# Redesigning a minibinder against a PIN domain protein

The target, a PIN domain-containing protein from Sphaerotilaceae: MSRRSTSGAPERVVIDPALILRALLRSGGEALGLRRAWQQGVIRPLVSPDLASTLMCALAYPRLALPADQQQELLADFLPYAEVVKPLRGARIAKVAEHHRPLIELALQGGAKTLLCDDMVLLEWSANSRSKAARELCTVQAISSWFQVLPPSRRDMLL

The starting 90-residue minibinder: SEEELLEKIREELEKIKKVLLVKYGGQNLLKVAARDGRFTLIIFIASEEEIDEEELEEIKRAIREEIKENTGVSNINIFIFVSKELVKRL

This is the structural model for those sequences.
Amino acid sequence: MSRRSTSGAPERVVIDPALILRALLRSGGEALGLRRAWQQGVIRPLVSPDLASTLMCALAYPRLALPADQQQELLADFLPYAEVVKPLRGARIAKVAEHHRPLIELALQGGAKTLLCDDMVLLEWSANSRSKAARELCTVQAISSWFQVLPPSRRDMLL
Amino acid sequence: SEEELLEKIREELEKIKKVLLVKYGGQNLLKVAARDGRFTLIIFIASEEEIDEEELEEIKRAIREEIKENTGVSNINIFIFVSKELVKRL
């Protein structure tokens, strides 16, 4: 059999909306690398209705000054690559910020391997929490840390 | 082919756009994309009226049935965004 490969399936990832927004708007560095990762099937982003709504609201933020048609095109640059998950509300999660709860529920119920987030509150919660949710949750990583653990050839193709 | 199915879906979306215009008014934008055998439909409804979640789910169901009936495609994700503050005609 001559068609052996090292990986067949993309990495299942929940991405903090702030990082999605950054990846859609910036043209270089790790932001571009993350965009390339979902475009090339290195990752499979997971989305929920709540996350999609949050992203749309973020794109509509007045300080971004994006015309409505550009907001719509940016959504179309992300959503088709994502797998839809509809998380059920789970048990209370101790000491988590309320705006982070939907990301954690999506990651748990969607079977994410990684939750990408540069928010230090979520990163510190993940590292320090003794809750059931934190013990069961996938790896929570900053974007730079995620790139550092990729195989060098994969990292070079993305960056 | 996926491209042929995409074009057929685009034709159905033009019919769906007309139905949405009659029901809600305003300018409605419908985009479709295909990836790995799954189609994603992104719908922007410009409406002065609020559309509750039950009505949104009925719209999605009707669109899925219409597309399946006329194209055979059933693996479709549908996202609907509604402008509640103003009719989004910008």
């Amino acid at each position: 059999m001559s068609r052996r490969s090292t990986s067949g399936a993309p990495e299942r990832v929940v991405i903090d909306p702030a990082l999605i927004l950054r990846a859609l708007l910036r043209s270089g560095g790790e932001a571009l690398g993350l965009r390339r990762a979902w475009q090339q099937g290195v990752i499979r982003p997971l989305v929920s209705p709540d996350l999609a709504s949050t992203l749309m609201c973020a794109l509509a933020y007045p300080r971004l000054a994006l015309p409505a048609d550009q907001q719509q095109e940016l959504l179309a640059d992300f959503l088709p690559y994502a797998e839809v998950v509809k998380p059920l509300r789970g048990a209370r999660i101790a000491k988590v910020a309320e705006h982070h709860r939907p990301l954690i529920e999506l990651a748990l119920q969607g079977g994410a391997k990684t939750l990408l987030c540069d928010d230090m509150v979520l990163l510190e919660w993940s590292a320090n929490s003794r809750s059931k949710a934190a013990r069961e949750l996938c790896t929570v990583q900053a974007i730079s840390s995620w790139f550092q653990v990729l195989p060098p050839s994969r990292r070079d193709m993305l960056l | 082919s996926e491209e042929e199915l995409l074009e057929k879906i685009r034709e159905e979306l033009e019919k769906i756009k007309k139905v949405l215009l009659v029901k809600y008014g305003g300018q409605n934008l419908l985009k479709v994309a295909a990836r790995d055998g799954r189609f994603t439909l992104i719908i922007f409804i410009a409406s002065e009226e609020e559309i509750d979640e039950e009505e949104l789910e009925e719209i999605k169901r009707a669109i899925r049935e219409e597309i399946k009936e006329n194209t055979g495609v059933s693996n479709i994700n549908i996202f609907i965004f509604v402008s509640k503050e103003l009719v989004k005609r910008l």

The target site is largely helical, with a hydrophobic surface formed by Val47, Ala52, Met56, Leu75, Ala76, Leu79, Pro80 and Val84, and polar residues such as Gln72 alongside. The binder meets it with three strands. Every structure and binding change described here is a computational prediction rather than an observation.

Each round modifies the template, meaning the best design so far. Substitutions always refer to the binder.

## The strand face and its surroundings

Round 1 makes p.Phe79His, which is disfavored by the calculation. In strand 3, the binder's Phe79 rests against target Val47, Ala52, Leu79 and Val84. With histidine, no reliable binding arrangement emerges, perhaps because a polar ring suits these nonpolar neighbors poorly.

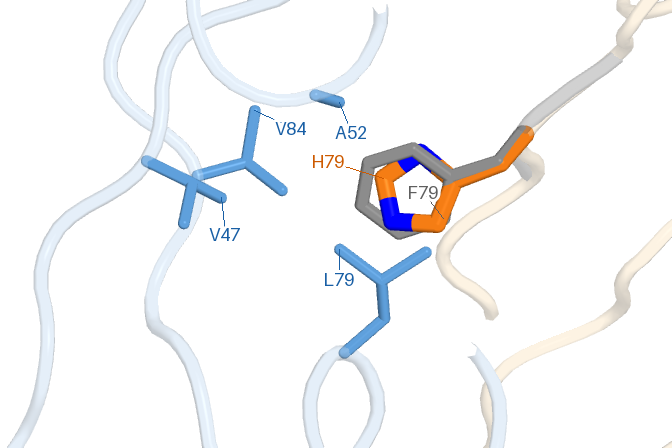
p.Phe79His laid onto the template's pose, with the old side chain gray, the new one orange, and target Val47, Ala52, Leu79 and Val84 blue. Each close-up shows one of several predicted models, with close polar atoms joined by dashes; the description keeps to bonds found in a majority of the models.

Round 2 tries p.Phe79Trp, and the change is predicted to be harmless. Tryptophan keeps the same partners and reaches target Ser48 and Pro49, although binder Phe44 loses target Met56. The patch seems to accept a larger aromatic ring without rewarding it, so the template stays.

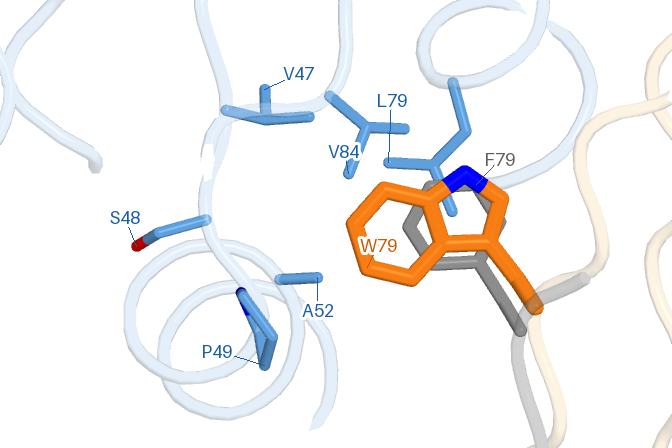
p.Phe79Trp with target Val47, Ser48, Pro49, Ala52, Leu79 and Val84.

Round 3 combines p.Ala33Gly, p.Thr40Gly, p.Phe44Met and p.Phe81Ala, giving a poorer predicted binder. In the template, binder Ala33 and Thr40 touch target Pro80, while both phenylalanines lie against target Met56 and Leu75. The variant cannot be placed confidently. Trimming all three strands may remove too much packing, but no single substitution can be blamed.

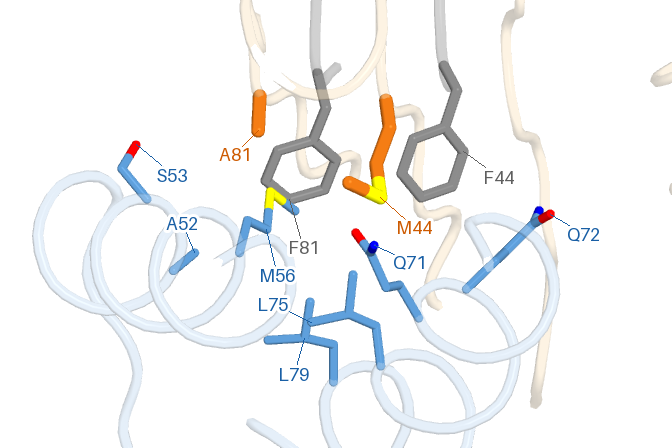
p.Phe81Ala and p.Phe44Met near target Ala52, Met56, Gln72, Leu75 and Leu79.

In round 4, p.Arg38Ala is neutral in silico. The arginine in strand 2 hydrogen-bonds to the backbone of target Ala82, whereas alanine makes no lasting contact. That bond appears dispensable, possibly because water can replace it. The template is unchanged.

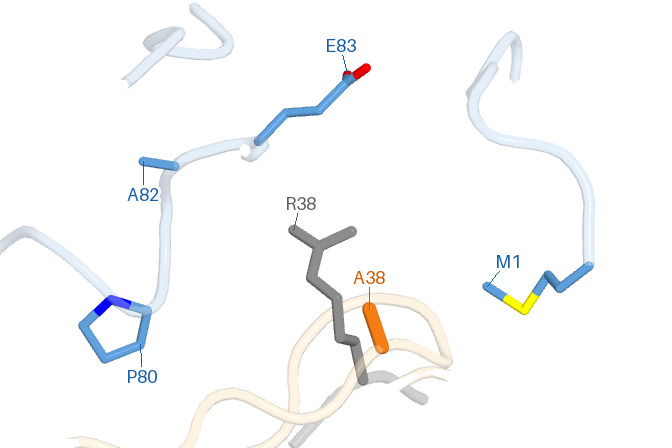
p.Arg38Ala near target Pro80, Ala82 and Glu83.

Round 5 introduces p.Lys88Ala, which is predicted to be harmful. The lysine, in binder helix 3, has no persistent contact with the target, yet the variant's placement becomes uncertain. The contacts do not explain this result.

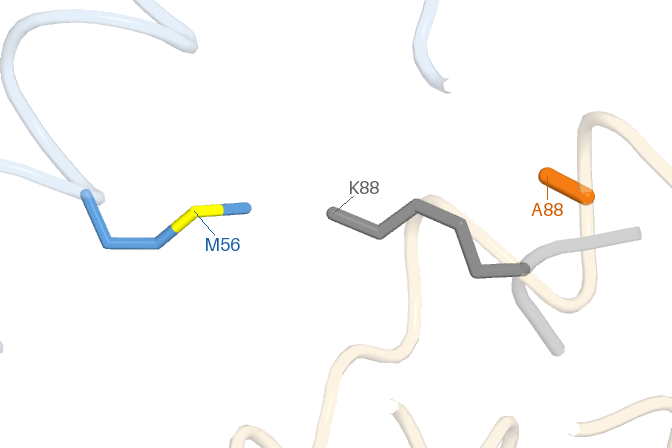
p.Lys88Ala laid onto the template's pose, with target Met56.

With p.Thr40Trp in round 6, the modelled interface deteriorates. The small threonine in strand 2 sits against target Pro80, and tryptophan leaves no dependable pose. There may be too little room for its bulk.

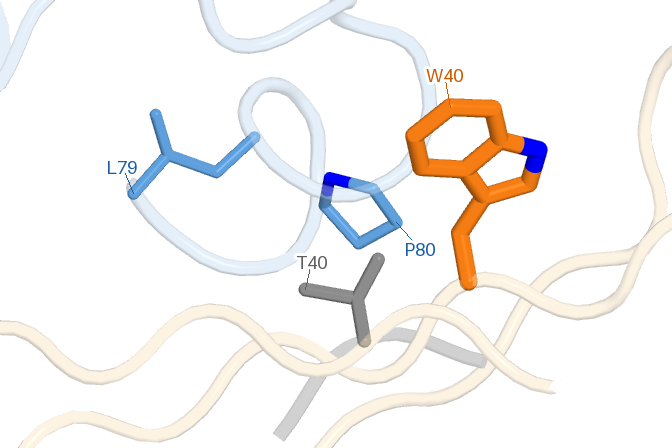
p.Thr40Trp beside target Leu79 and Pro80.

Round 7, p.Ile42Phe, underperforms in silico. The isoleucine in strand 2 lies against target Ala76 and Leu79, and the variant has no convincing docked arrangement. Both side chains are hydrophobic, so shape is the likelier problem. The starting design remains the template.

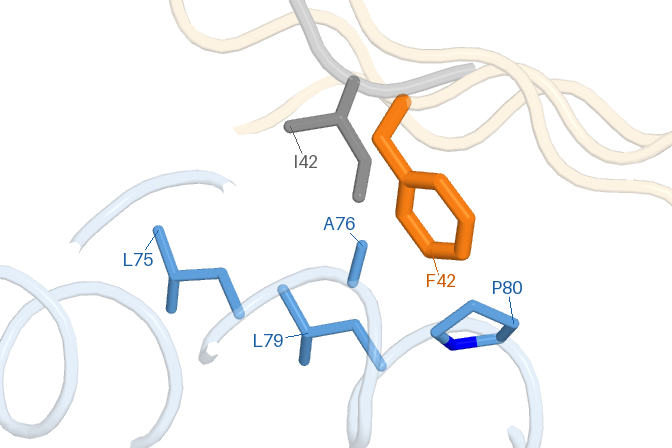
p.Ile42Phe facing target Leu75, Ala76, Leu79 and Pro80.

## Strand 3, helix 3 and strand 1

Round 8 makes p.Phe81Asn, a far better predicted binder that becomes the template. The phenylalanine in strand 3 touches target Ala52, Met56, Leu75 and Leu79, while asparagine keeps only Met56.

The whole binder shifts, however. Its Phe44 leaves target Met56, and its Leu29 reaches target Ala68 and Asp69 and forms a backbone hydrogen bond to target Gln72. The bulky ring may have prevented this seating: a residue with many contacts can still hold back the rest of an interface.

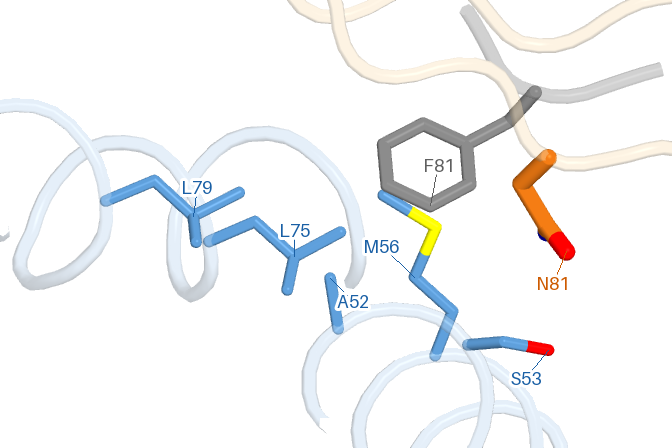
p.Phe81Asn near target Ala52, Ser53, Met56, Leu75 and Leu79.

In round 9, p.Arg89Gln is disfavored by the calculation. Neither side chain at this helix 3 position engages the target consistently. Elsewhere, binder Ile42 loses its packing against target Gln72, and binder Leu86 loses target Ala68, suggesting an indirect effect. The substitution is dropped.

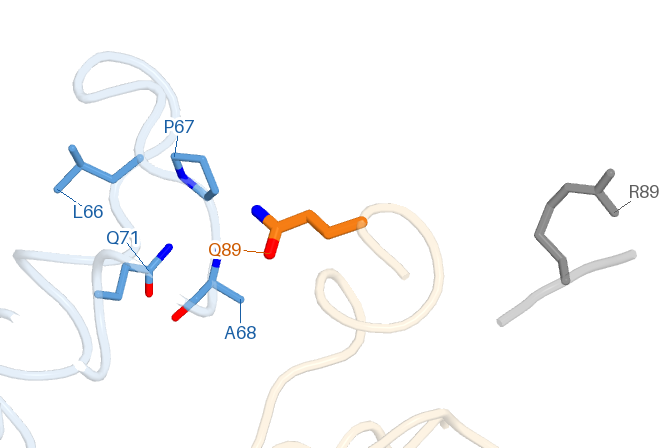
p.Arg89Gln, with the old binder laid onto the new pose, near target Leu66, Pro67, Ala68 and Gln71.

Round 10 brings together p.Gly26Val, p.Leu30Met, p.Ala33Tyr and p.Arg89Gln, and the modelled interface improves. All four enter the template. In strand 1, binder Ala33 touches only target Pro80, whereas tyrosine also covers target Ala76 and hydrogen-bonds to target Gln72. Binder Gln89 now meets target Pro67 and bonds to the backbone of target Ala68.

The binder's Val26 and Met30 make no stable target contacts, its Glu85 gains target Pro62, and its Leu29 trades the backbone bond to target Gln72 for packing. Credit belongs to the set, and the contrast with round 9 suggests that the effect of p.Arg89Gln depends on context.

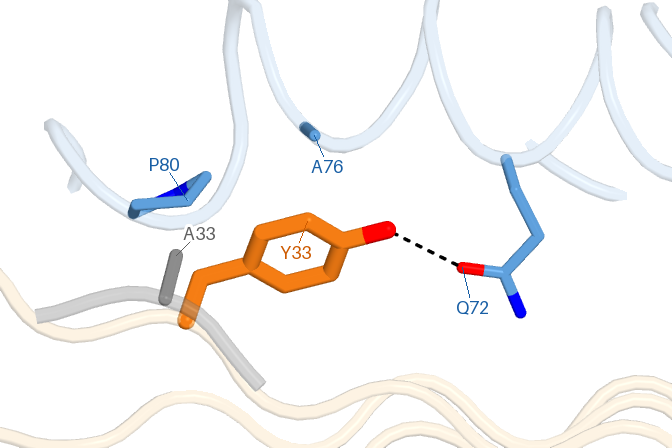
p.Ala33Tyr with target Gln72, Ala76 and Pro80.

## The strands over target Gln72 and Leu79

Round 11 combines p.Ile42Ala, p.Phe79Ile, p.Asn81Ser and p.Leu90Ala, which together are strongly disfavored by the calculation. In the template, binder Ile42 lies against target Gln72, Leu75 and Leu79, and binder Phe79 covers the patch around target Val47. Binder Asn81 touches target Met56, and binder Leu90 grazes target Ala68. Shrinking all four leaves no trustworthy pose, plausibly through lost packing, though their separate effects are unknown.

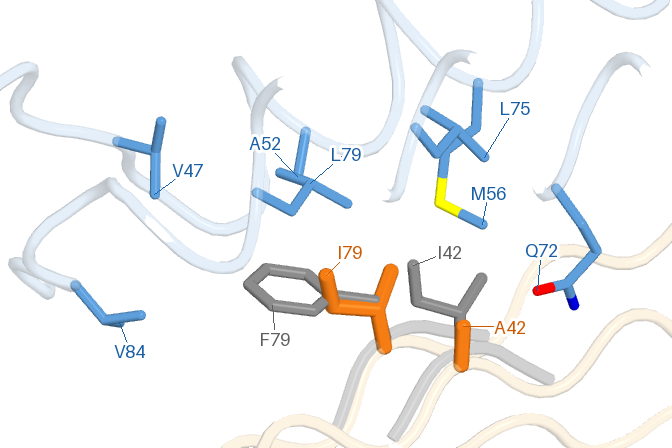
p.Phe79Ile and p.Ile42Ala laid onto the template's pose, near target Val47, Met56, Gln72, Leu75 and Leu79.

Round 12 makes p.Leu29Lys, p.Phe44Leu, p.Asn77Tyr and p.Ile80Met, with essentially no predicted change, so the template is kept. Binder Lys29 gives up target Gln72 but forms a salt bridge with target Asp69. Binder Leu44 retains target Ala68 and Gln72 while releasing Gln71 and Leu75.

Binder positions 77 and 80 keep their contacts, with target Val84 and, faintly, Met56. Meanwhile, binder Tyr33 loses its hydrogen bond and binder Phe79 loses target Val47. Gains and losses may cancel.

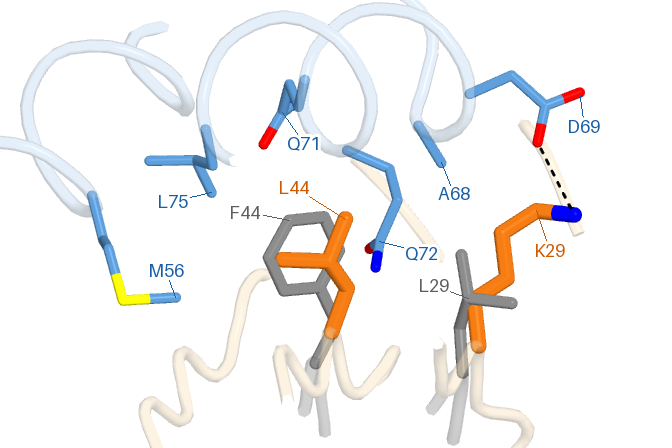
p.Phe44Leu and p.Leu29Lys near target Ala68, Asp69, Gln71, Gln72 and Leu75.

In round 13, p.Phe44Asn gives a much poorer predicted binder. The ring in strand 2 rests on target Ala68, Gln71, Gln72 and Leu75, whereas asparagine only brushes Met56, Gln72 and Leu75. Binder Tyr33 also loses its hydrogen bond. A new salt bridge from binder Lys31 to target Glu73 and the restored backbone bond from binder Leu29 do not compensate. Position 44 appears to need nonpolar packing.

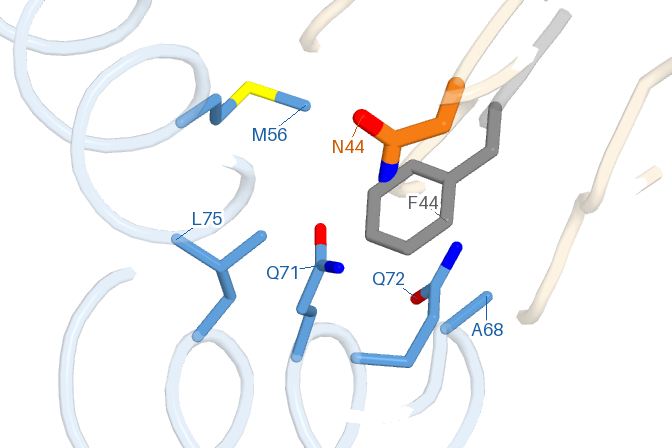
p.Phe44Asn near target Met56, Ala68, Gln71, Gln72 and Leu75.

Round 14 tries p.Phe79Met, which is predicted to be very harmful. The phenylalanine now spans target Val47, Ala52, Met56, Leu79 and Val84, and methionine yields no well-defined complex. Together with the histidine and tryptophan results, this suggests that the patch prefers a large, hydrophobic ring to a flexible chain.

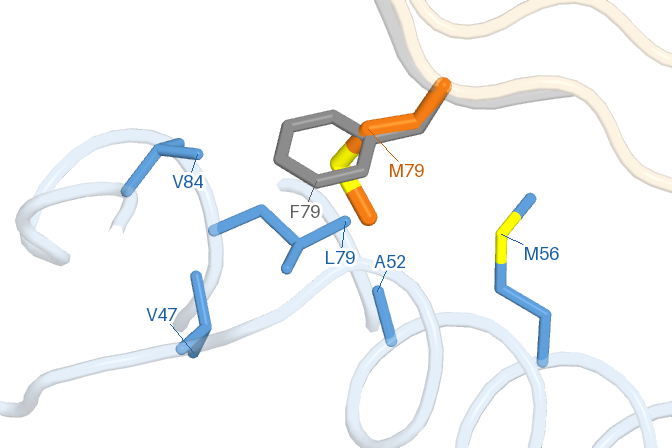
p.Phe79Met laid onto the template's pose, with target Val47, Ala52, Met56, Leu79 and Val84.

Round 15 tests p.Phe44Leu alone. It outperforms the template in silico and replaces it. Leucine again keeps target Ala68 and Gln72 and releases Gln71 and Leu75. Binder Leu29 regains its backbone bond to target Gln72, and binder Thr40 reaches target Leu79. A smaller but still nonpolar side chain may let the strands settle better. The other substitutions of round 12 apparently masked this benefit.

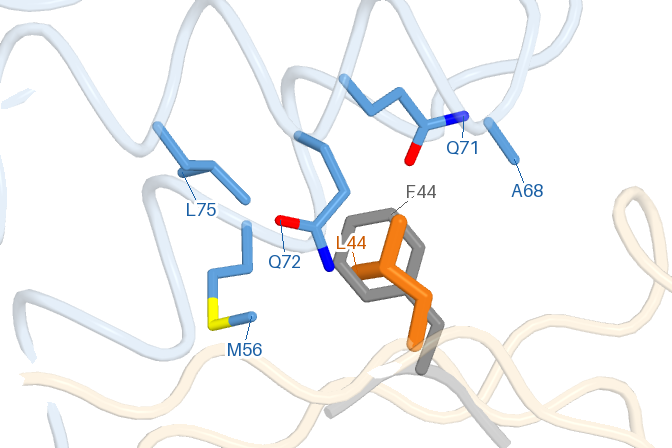
p.Phe44Leu near target Met56, Ala68, Gln71, Gln72 and Leu75.

Round 16, p.Tyr33Gln, underperforms in silico and is not kept. Glutamine retains target Pro80 but loses both the tyrosine's packing against target Ala76 and its hydrogen bond to target Gln72. Binder Ile42 also loses packing against Gln72, although binder Lys31 and Arg35 pick up target Ala76 and Pro80, respectively. Tyrosine's combination of a broad ring and a hydroxyl seems to matter here.

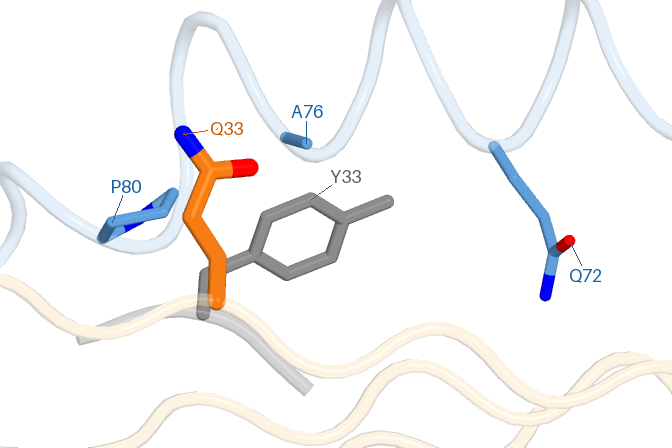
p.Tyr33Gln with target Gln72, Ala76 and Pro80.

## The whole interface

The best design overall is the one from round 15: SEEELLEKIREELEKIKKVLLVKYGVQNLMKVYARDGRFTLIILIASEEEIDEEELEEIKRAIREEIKENTGVSNINIFINVSKELVKQL

It carries p.Gly26Val, p.Leu30Met, p.Ala33Tyr, p.Phe44Leu, p.Phe81Asn and p.Arg89Gln. It is a far better predicted binder than the starting design, and its interface is modelled with confidence.

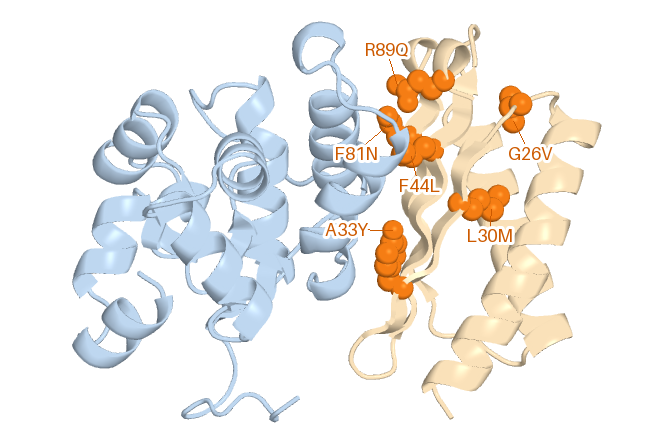
The final complex, with the target pale blue, the binder pale orange, and side chains that differ from the start as orange spheres.

The predictions favor a large hydrophobic ring at binder position 79, covering the patch around target Val47, Ala52 and Val84. Along strand 2, they favor moderate side chains: threonine at 40 and isoleucine at 42 against target Leu79, and leucine at 44 against target Ala68 and Gln72. At binder position 81, asparagine is strongly preferred to phenylalanine.

Target Gln72 is the modelled polar anchor, bonding to binder Tyr33 and to the backbones of binder Leu29 and Ile42. Binder Gln89 adds a bond to the backbone of target Ala68, though it is favored only in combination.

On the binder, the calculations argue against histidine or methionine at 79, tryptophan at 40, phenylalanine at 42, asparagine at 44, glutamine at 33 and alanine at 88, and against shrinking several central side chains at once.